# Fitting an antibody to a bacterial MmcQ/YjbR protein

A protein surface crowded with charges sets a binder an awkward chemical problem. Carboxylates and arginines are comfortable in water, so whatever covers them has to replace the hydrogen bonds they give up. Our target, an MmcQ/YjbR family DNA-binding protein from Actinomycetes, offers such a site: mostly helical, rich in glutamate and arginine, with a hydrophobic patch among the charges. The binder is an antibody Fv, the paired heavy-chain and light-chain variable domains. All structures and binding effects here come from computation, and none from measurement.

Target sequence: MATTEDIRRWAMALPEVGETSHFRFHVPVFQVRGRTFLGMGRDETTAVFCIDEQEANDAAAEDPAVFEAVRRPDARRSFLGLQVRLADVDDERVRELVERAWRQQAPKRLTR

Starting design: VH: QVQLQQSGPDVVRPGVSVKISCKGSGYTFTSRSIHWVKQSHAKSLEWIGVIYPNRGNTKYNQKFKGKAAITVDKSSSTAYLELARLTSEDSAIYYCASRKFFSAIDYWGQGTSVTVSS VL: DIVLTQSPATLSVTPGDSVSLSCRASQTILFNLHWYQQKSHESPRLLIKYADYRESGIPSRFSGSGSGTDFTLSINSVETEDFGMYFCQQGLFKPATFGAGTKLELK

Folding the sequences together gives this model.
């Protein structure tokens, strides 16, 4: 089961990643060149991964007990990311999600 | 537990199409994506694309756009690869393979040989 | 496309030897490197996922290591059933790509 420390270790090993905290909930948020690609849920039992929207929608449809596509209620482009229940997913799959989220949000020069 | 059973070998003339089947069993068919992979004699394995069976959406390797079409029939738990306007360069073994979301491909079909001869 | 370069192309060994197979990526693929075995006339079989996670049911003589661009599959004390092709594969960047393979054969 992936912990916040596991996720921090994997995220901080990626190119040009920085950590900040959520303004309201003070949980870890990880950014690549200032662009958020993953953040911990309020109680750190979930995390939100900013992956491809279509892939997130497909995952949430296939396993809604584990995956949820999260959206802002007020925004025209409302998709935020895929919320994952960390207790229900193997560590290697969480590591995959960290990598995919980074890949999705990283500038093209880092993915050359 | 997971099994992927592919259709048998095809020998075809240049310019025609072929459709390969891949029947999944031993699991909930919509819980896994189906990938197609080409293996030619002189080349390593090449990823063709993926289909997500629940909604039927696909993603393709750009190299195979216009050549390959991937479809699924949920009622029969079967995915298909159609190859259009075959040439000798399409002669290969074609595999279907599956994985859960965000994991490695862990199950492969037995492969389907396609031979294009004049 | 990410190019995966496997070396050597062929390893000729006697059962009981220990060997290492190399896979080098043209750019960092982080930990997203998987190893497959393919015996003659068979489909590929997953051995190692995410660089160092052994798949369930794979003998402990197989192990993986590396990250970024340089990855290694190790086989301690090769057995006769281990002869065949070994491929590395990355899935982080589209399209997914495979190495050309290393053939493990009897000396």
């Amino acid at each position: 089961m992936a912990t916040t420390e596991d996720i921090r270790r994997w995220a901080m090993a990626l190119p040009e990643v920085g950590e900040t905290s959520h303004f309201r909930f003070h949980v870890p948020v990880f950014q690549v060149r200032g662009r958020t690609f993953l953040g911990m849920g309020r109680d750190e039992t979930t995390a939100v991964f900013c992956i491809d929207e279509q892939e997130a929608n497909d995952a949430a449809a296939e396993d809604p007990a584990v995956f949820e596509a999260v959206r802002r209620p007020d925004a025209r482009r409302s998709f935020l990311g895929l919320q994952v229940r960390l207790a229900d997913v193997d560590d290697e799959r969480v590591r995959e999600l960290v990598e995919r989220a980074w890949r999705q949000q990283a500038p093209k020069r880092l993915t050359r | 537990q997971v099994q992927l059973q592919q259709s048998g070998p095809d020998v075809v003339r240049p310019g025609v199409s072929v459709k390969i089947s891949c029947k999944g069993s031993g699991y909930t068919f919509t819980s896994r994506s189906i990938h197609w992979v080409k293996q030619s004699h002189a080349k390593s394995l090449e990823w063709i694309g993926v289909i997500y069976p629940n909604r039927g959406n696909t993603k393709y390797n750009q190299k195979f756009k216009g050549k390959a079409a991937i479809t699924v029939d949920k009622s029969s738990s079967t995915a298909y690869l159609e190859l259009a306007r075959l040439t000798s360069e399409d002669s290969a073994i074609y595999y279907c393979a599956s994985r859960k979301f965000f994991s490695a491909i862990d199950y492969w079909g037995q492969g389907t040989s396609v031979t294009v001869s004049s | 496309d990410i190019v995966l370069t496997q070396s050597p192309a062929t390893l000729s060994v006697t059962p009981g030897d220990s060997v290492s197979l190399s896979c080098r990526a043209s750019q960092t693929i982080l930990f997203n490197l998987h190893w497959y075995q393919q015996k003659s006339h068979e489909s590929p079989r997953l051995l190692i996922k995410y660089a160092d996670y052994r798949e369930s049911g794979i003998p402990s003589r197989f192990s993986g290591s590396g990250s970024g661009t340089d990855f290694t599959l190790s086989i301690n004390s090769v057995e006769t059933e281990d002869f065949g092709m070994y491929f590395c594969q990355q899935g982080l960047f589209k399209p997914a790509t495979f190495g050309a393979g290393t053939k493990l054969e009897l000396k």

Residues are numbered sequentially along each chain, without a standard antibody scheme. At the start, heavy-chain Phe102 rests on the hydrophobic patch, the heavy-chain CDR-H2 loop meets the target's Asp58, and the light chain lies along the target's helix from Glu92 to Arg103. Each trial alters the working design, meaning the best so far, and is compared with it.

Trial 1. In CDR-H3, heavy-chain Phe101 goes to Pro and Phe102 to Tyr. Predicted binding holds, so neither substitution is kept. Pro101 trades contact with the target's Asp58 for Phe67, while still touching Ala59 and Glu62 and keeping a backbone hydrogen bond to Arg93. Tyr102 meets the same target residues as the phenylalanine, including Ile51, Phe67, Leu82 and Leu97, so the patch seems able to accept either ring.

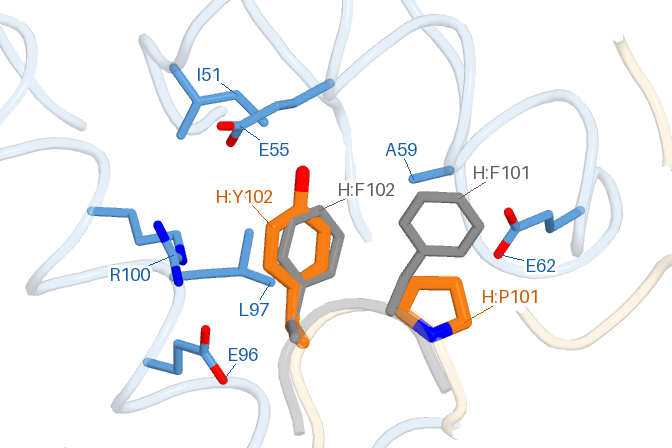
Heavy-chain Phe101 to Pro and Phe102 to Tyr near the target's Ile51, Ala59, Glu62 and Leu97, with old side chains gray, new ones orange and target residues blue. In every panel, a dashed line is a polar contact in that particular model; a bond that most other predictions lack is treated as absent in the text.

Trial 2. Given heavy-chain Tyr52 to Ala, in CDR-H2, the variant is expected to equal the working design, which stays. The tyrosine only grazes the target's Glu55 and Asp58, while the alanine settles against Asp58. The large ring apparently contributes little in this setting.

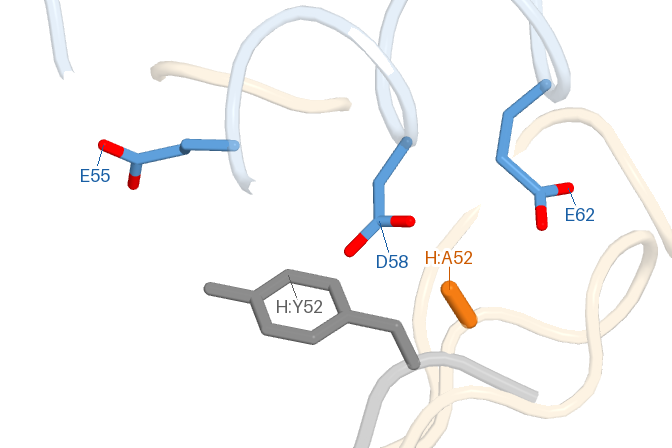
Heavy-chain Tyr52 to Ala, with the target's Glu55, Asp58 and Glu62.

Trial 3. I'd call light-chain Phe93 to Tyr, in CDR-L3, neutral for predicted binding, and it is not kept. Both rings lie against the target's Arg103. The tyrosine replaces packing on the target's Thr111 with a hydrogen bond to its backbone, which looks like an even exchange.

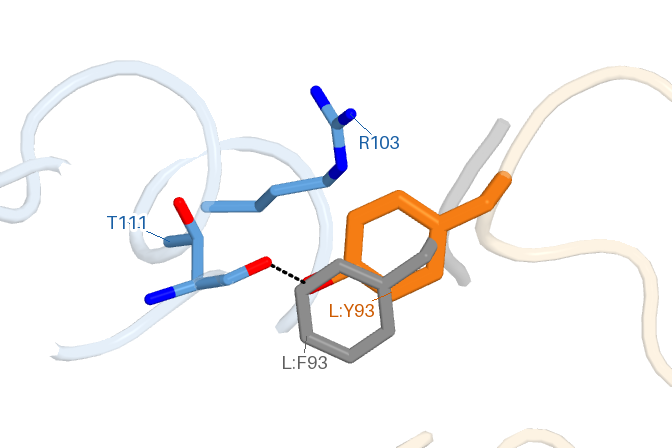
Light-chain Phe93 to Tyr, with the target's Arg103 and Thr111.

Trial 4. With light-chain Phe31 to His, in CDR-L1, the variant is predicted to associate with the target more readily, and it becomes the working design. Histidine preserves the packing on the target's Arg95 and Glu99 and the backbone hydrogen bond to Glu99, then adds a side-chain hydrogen bond to that glutamate. A flat ring that also offers the carboxylate a polar partner probably suits this spot better than plain hydrocarbon.

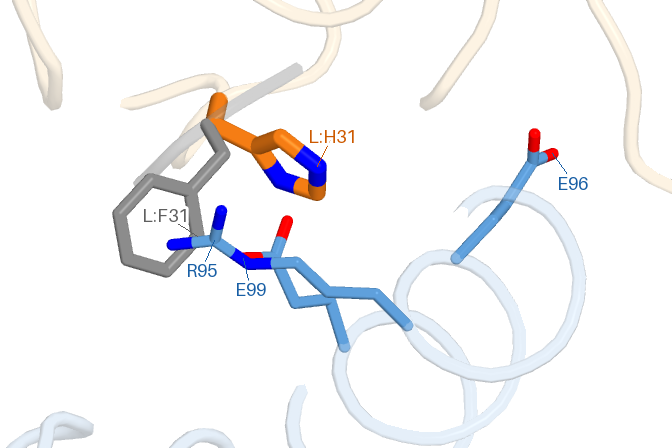
Light-chain Phe31 to His, with the target's Arg95, Glu96 and Glu99.

Trial 5. Heavy-chain Asn54 goes to Gly in CDR-H2, and heavy-chain Phe101 goes to Ser. This variant is modelled as a better binder, and both substitutions carry forward. Gly54 gives up a hydrogen bond to the backbone of the target's Ala61. Ser101 sheds the ring's packing on the target's Asp58 and Glu62, retains its contacts with Ala59 and Arg93, and hydrogen-bonds to Glu62 through both backbone and side chain. A smaller residue may let the loop sit closer, but the credit cannot be divided between the substitutions.

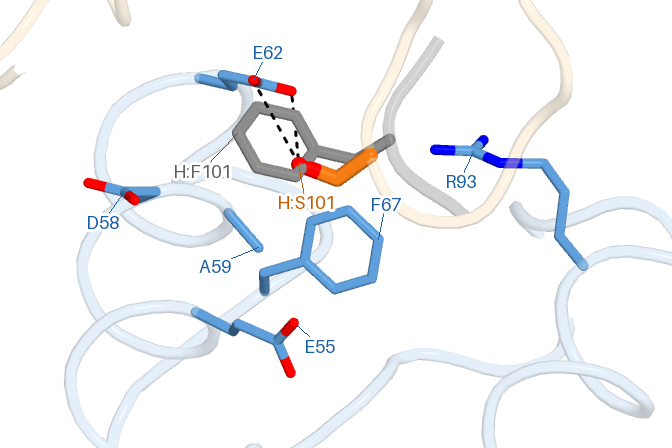
Heavy-chain Phe101 to Ser, with the target's Asp58, Ala59, Glu62 and Arg93.

Trial 6. Computed binding with light-chain Tyr53 to His, in CDR-L2, is about the same, so the tyrosine stays. Either ring rests on the target's Glu92. The histidine forms no new hydrogen bond here, a reminder that being near a carboxylate does not guarantee one.

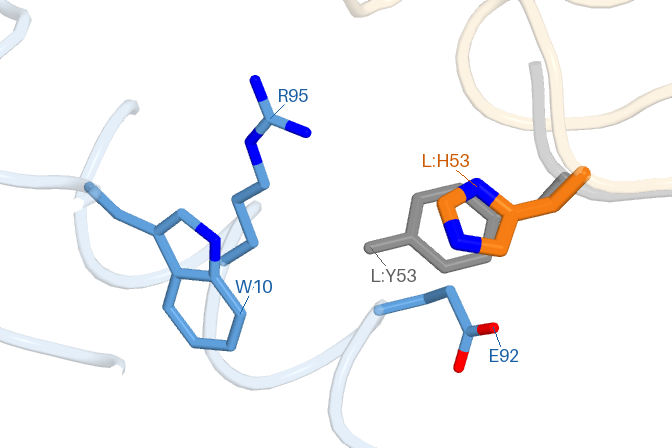
Light-chain Tyr53 to His, with the target's Trp10, Glu92 and Arg95.

Trial 7. Given light-chain Tyr50 to Leu in CDR-L2 and Leu92 to Arg in CDR-L3, the variant is expected to fall far short of the working design, and it is dropped. The antibody shifts on the target. Position 50 leaves the target's Glu92 and Glu96 for Arg100, and position 92 leaves Arg103 to form a salt bridge with the target's Asp52. Meanwhile, heavy-chain Arg55 loses its salt bridge to the target's Asp58. Placing a positive charge beside Arg103 could encourage the move, though either substitution may be responsible.

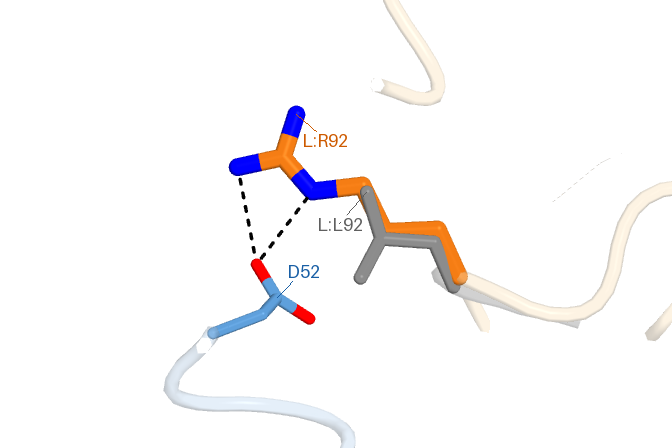
Light-chain Leu92 to Arg, with the target's Asp52 and the old binder laid onto the new pose.

Trial 8. Heavy-chain Arg55 goes to Thr in CDR-H2, and light-chain His31 returns to Phe. I'd call the pair neutral for predicted binding, and the working design stands. Thr55 replaces the salt bridge to the target's Asp58 with a hydrogen bond and no longer reaches the target's Asn57 or Ala61. Phe31 keeps its packing but loses the hydrogen bonds to the target's Arg95 and Glu99. Since histidine looked better in trial 4, the threonine may be offsetting its loss, but these contacts do not show how.

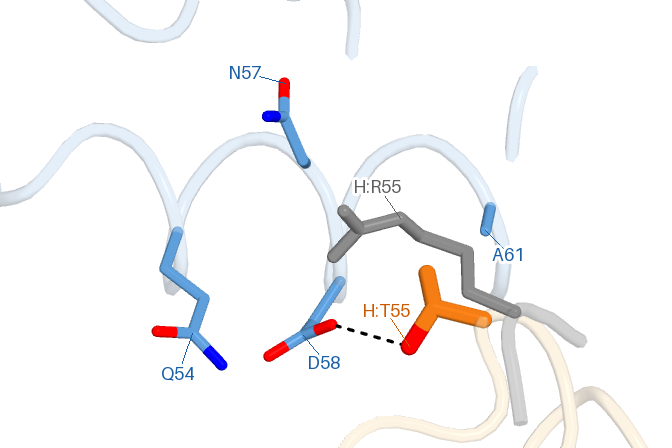
Heavy-chain Arg55 to Thr, with the target's Gln54, Asn57, Asp58 and Ala61.

Trial 9. With heavy-chain Ser101 to Gly, the variant is predicted to associate less readily, so serine stays. The backbone hydrogen bonds to the target's Glu62 and Arg93 survive, but the packing on Ala59 and the side-chain bond to Glu62 disappear. Glycine may leave a small gap, and its flexibility could make the loop costlier to hold in place.

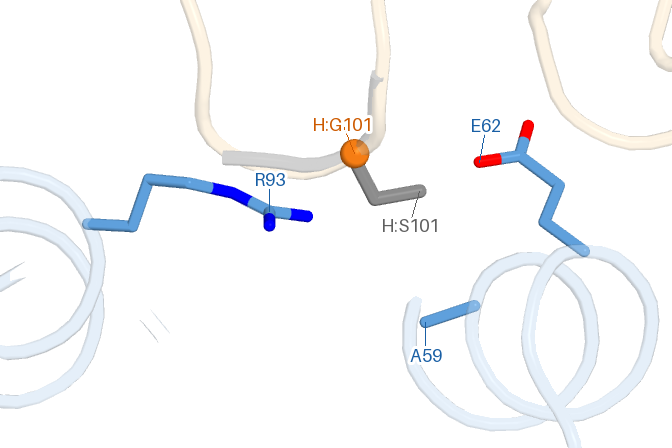
Heavy-chain Ser101 to Gly, with the target's Ala59, Glu62 and Arg93.

Trial 10. Heavy-chain Ser31 to Trp, in CDR-H1, gives a worse binder in the model and is set aside. Serine only brushes the target's Glu62, and the much larger tryptophan does no more. The added bulk buys no real contact, though the contacts do not explain why it hurts.

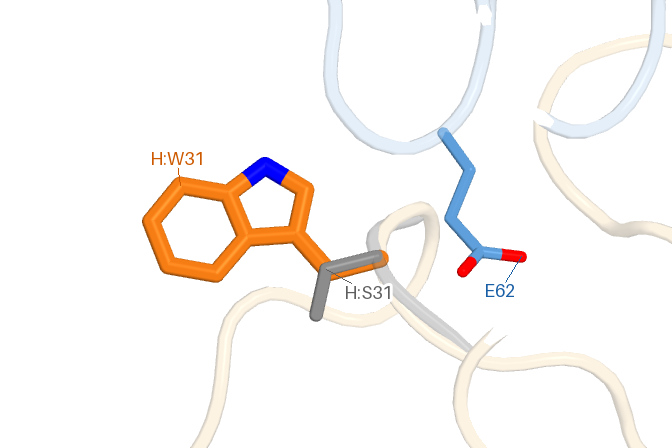
Heavy-chain Ser31 to Trp, with the target's Glu62.

Trial 11. Predicted binding with light-chain Leu92 to Ile worsens sharply, and leucine stays. The antibody takes a different pose, with this residue on the target's Gln54, Glu55 and Asp58 instead of Arg103. Isoleucine branches closer to the backbone than leucine, which might disturb the loop's fit. As in trial 7, replacing this leucine comes with a displaced antibody.

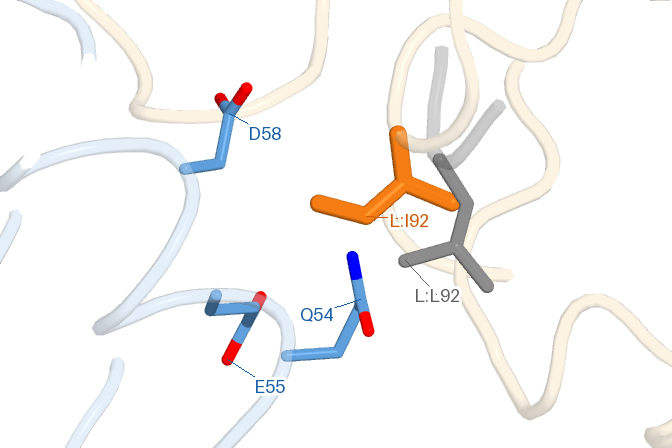
Light-chain Leu92 to Ile, with the target's Gln54, Glu55 and Asp58 and the old binder laid onto the new pose.

Trial 12. Given heavy-chain Ser31 to Tyr and, in CDR-H2, heavy-chain Asn57 to Ile, the variant is expected to fall well below the working design, and neither is kept. Tyr31 does reach the target's Glu62, but Ile57 loses the hydrogen bond to the target's Asp58 and hardly touches it. Taking a partner from that carboxylate is a plausible cost. However, a large ring at heavy-chain 31 also fared poorly in trial 10, so both may contribute.

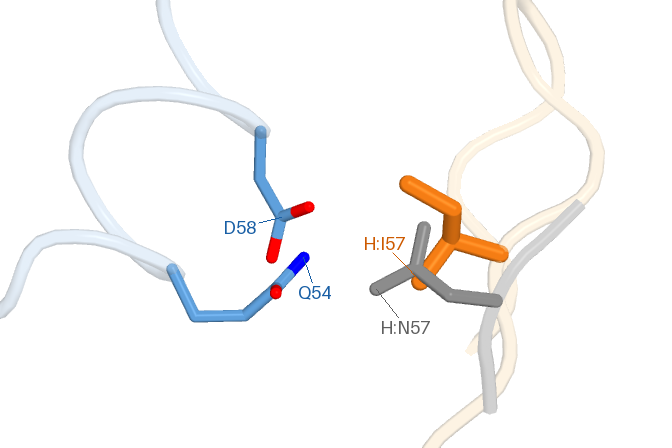
Heavy-chain Asn57 to Ile, with the target's Gln54 and Asp58.

Trial 13. I'd call heavy-chain Ser101 to Trp a heavy loser for predicted binding, and it is discarded. The indole spreads across the target's Glu55, Asp58, Ala59 and Phe67 and even hydrogen-bonds to Glu62. Yet the backbone bond to Glu62 goes, as does the packing of heavy-chain Tyr52 and Arg55 on the target's Asp58 and Asn57. The ring seems to gain its contacts by crowding its neighbors.

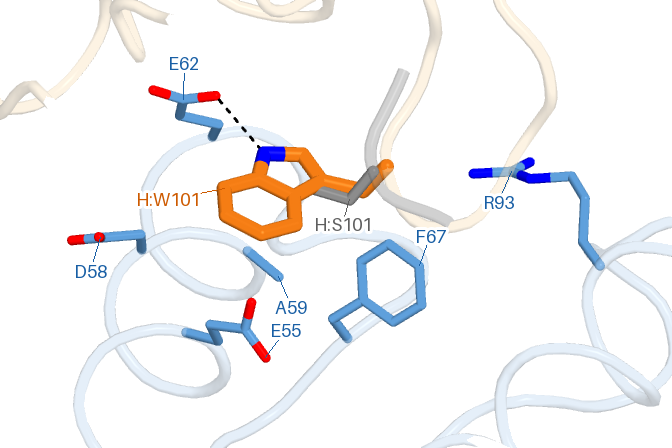
Heavy-chain Ser101 to Trp, with the target's Glu55, Asp58, Ala59, Glu62, Phe67 and Arg93.

Trial 14. With heavy-chain Ser101 to Leu, the variant is predicted to associate much less readily, so serine again stays. Leucine touches the target's Asp58, Ala59 and Glu62, much as the original phenylalanine does, and loses the hydrogen bonds to Glu62. Greasy bulk pressed against carboxylates appears to be a poor trade for those bonds.

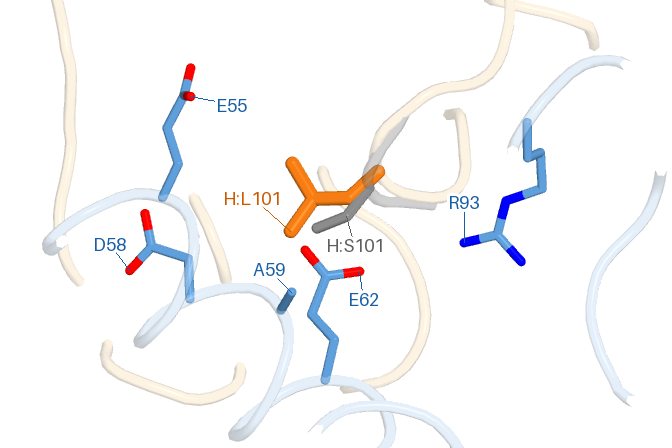
Heavy-chain Ser101 to Leu, with the target's Asp58, Ala59, Glu62 and Arg93.

Trial 15. Heavy-chain Ser101 to Ala gives a better binder in the model and becomes the working design. Alanine keeps the packing on the target's Ala59 and the backbone hydrogen bonds to Glu62 and Arg93, and light-chain Tyr50 gains a backbone hydrogen bond to the target's Arg95. Serine's hydroxyl is evidently dispensable. A methyl group seems enough to fill the space glycine leaves, without obstructing the backbone's approach to Glu62.

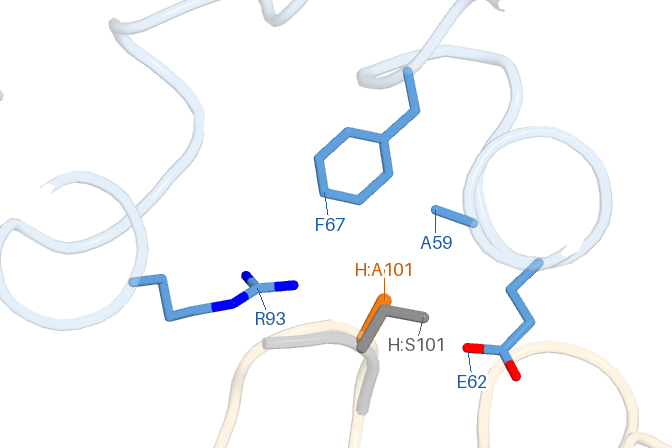
Heavy-chain Ser101 to Ala, with the target's Ala59, Glu62, Phe67 and Arg93.

Trial 16. Heavy-chain Tyr52 goes to Asn and heavy-chain Ala101 to Leu. Computed binding worsens greatly, and the pair is rejected. In the working design, Tyr52 rests on the target's Asp58 and Ala101 on Ala59, but the variant cannot be placed reliably, so its contacts are unknown. Leucine's showing in trial 14 makes it a suspect, without clearing the asparagine.

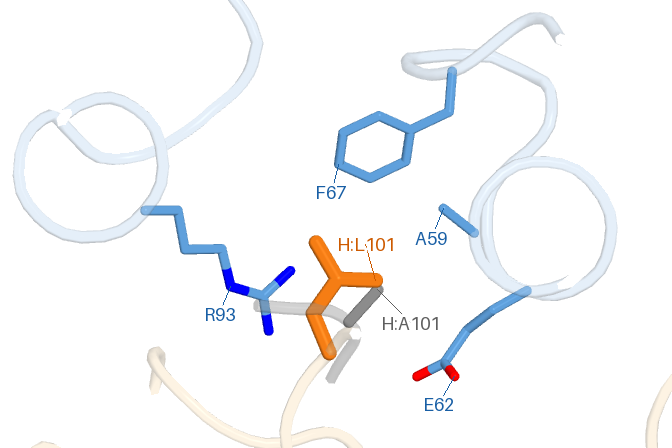
Heavy-chain Ala101 to Leu, with the target's Ala59, Glu62, Phe67 and Arg93.

The best design overall comes from trial 15. It differs from the start by heavy-chain Asn54 to Gly, heavy-chain Phe101 to Ala and light-chain Phe31 to His. It is predicted to bind far better than the starting design, and its interface is modelled with confidence.

Final design: VH: QVQLQQSGPDVVRPGVSVKISCKGSGYTFTSRSIHWVKQSHAKSLEWIGVIYPGRGNTKYNQKFKGKAAITVDKSSSTAYLELARLTSEDSAIYYCASRKAFSAIDYWGQGTSVTVSS VL: DIVLTQSPATLSVTPGDSVSLSCRASQTILHNLHWYQQKSHESPRLLIKYADYRESGIPSRFSGSGSGTDFTLSINSVETEDFGMYFCQQGLFKPATFGAGTKLELK

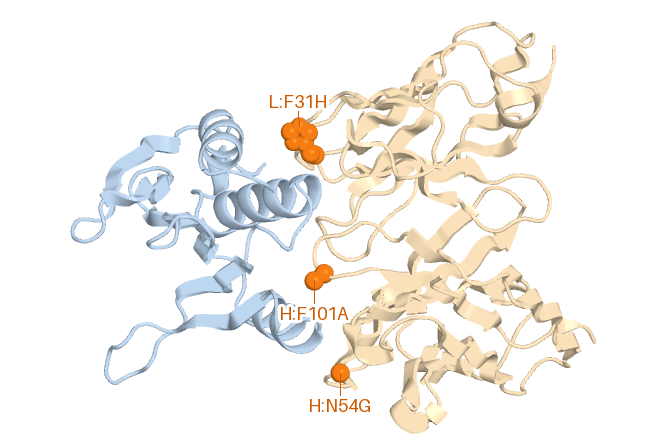
The whole final complex, with the target pale blue, the binder pale orange and the side chains that differ from the start as orange spheres.

So what does this target want? The predictions favor an aromatic anchor at heavy-chain 102, against the target's Ile51, Ala59, Phe67, Leu82 and Leu97, although no trial tests a non-aromatic residue there. Beside it, they favor a small side chain at heavy-chain 101, with alanine ahead of serine, leaving the backbone free to bond to the target's Glu62 and Arg93. Around this core they favor polar partners for the target's carboxylates: heavy-chain Arg55 and Asn57 for Asp58, light-chain His31 for Glu99, and light-chain Asn32 and Lys49 (both untested) for Glu96 and Glu92. Light-chain Tyr50 and Leu92 look worth preserving, the leucine lying against the target's Arg100 and Arg103, while light-chain 53 and 93 tolerate the ring swaps tried.

The predictions argue against leucine, tryptophan or glycine at heavy-chain 101, large rings at heavy-chain 31, and replacing light-chain Leu92, even with its isomer. On this charged surface, they favor a close fit with well-placed hydrogen bonds over extra bulk.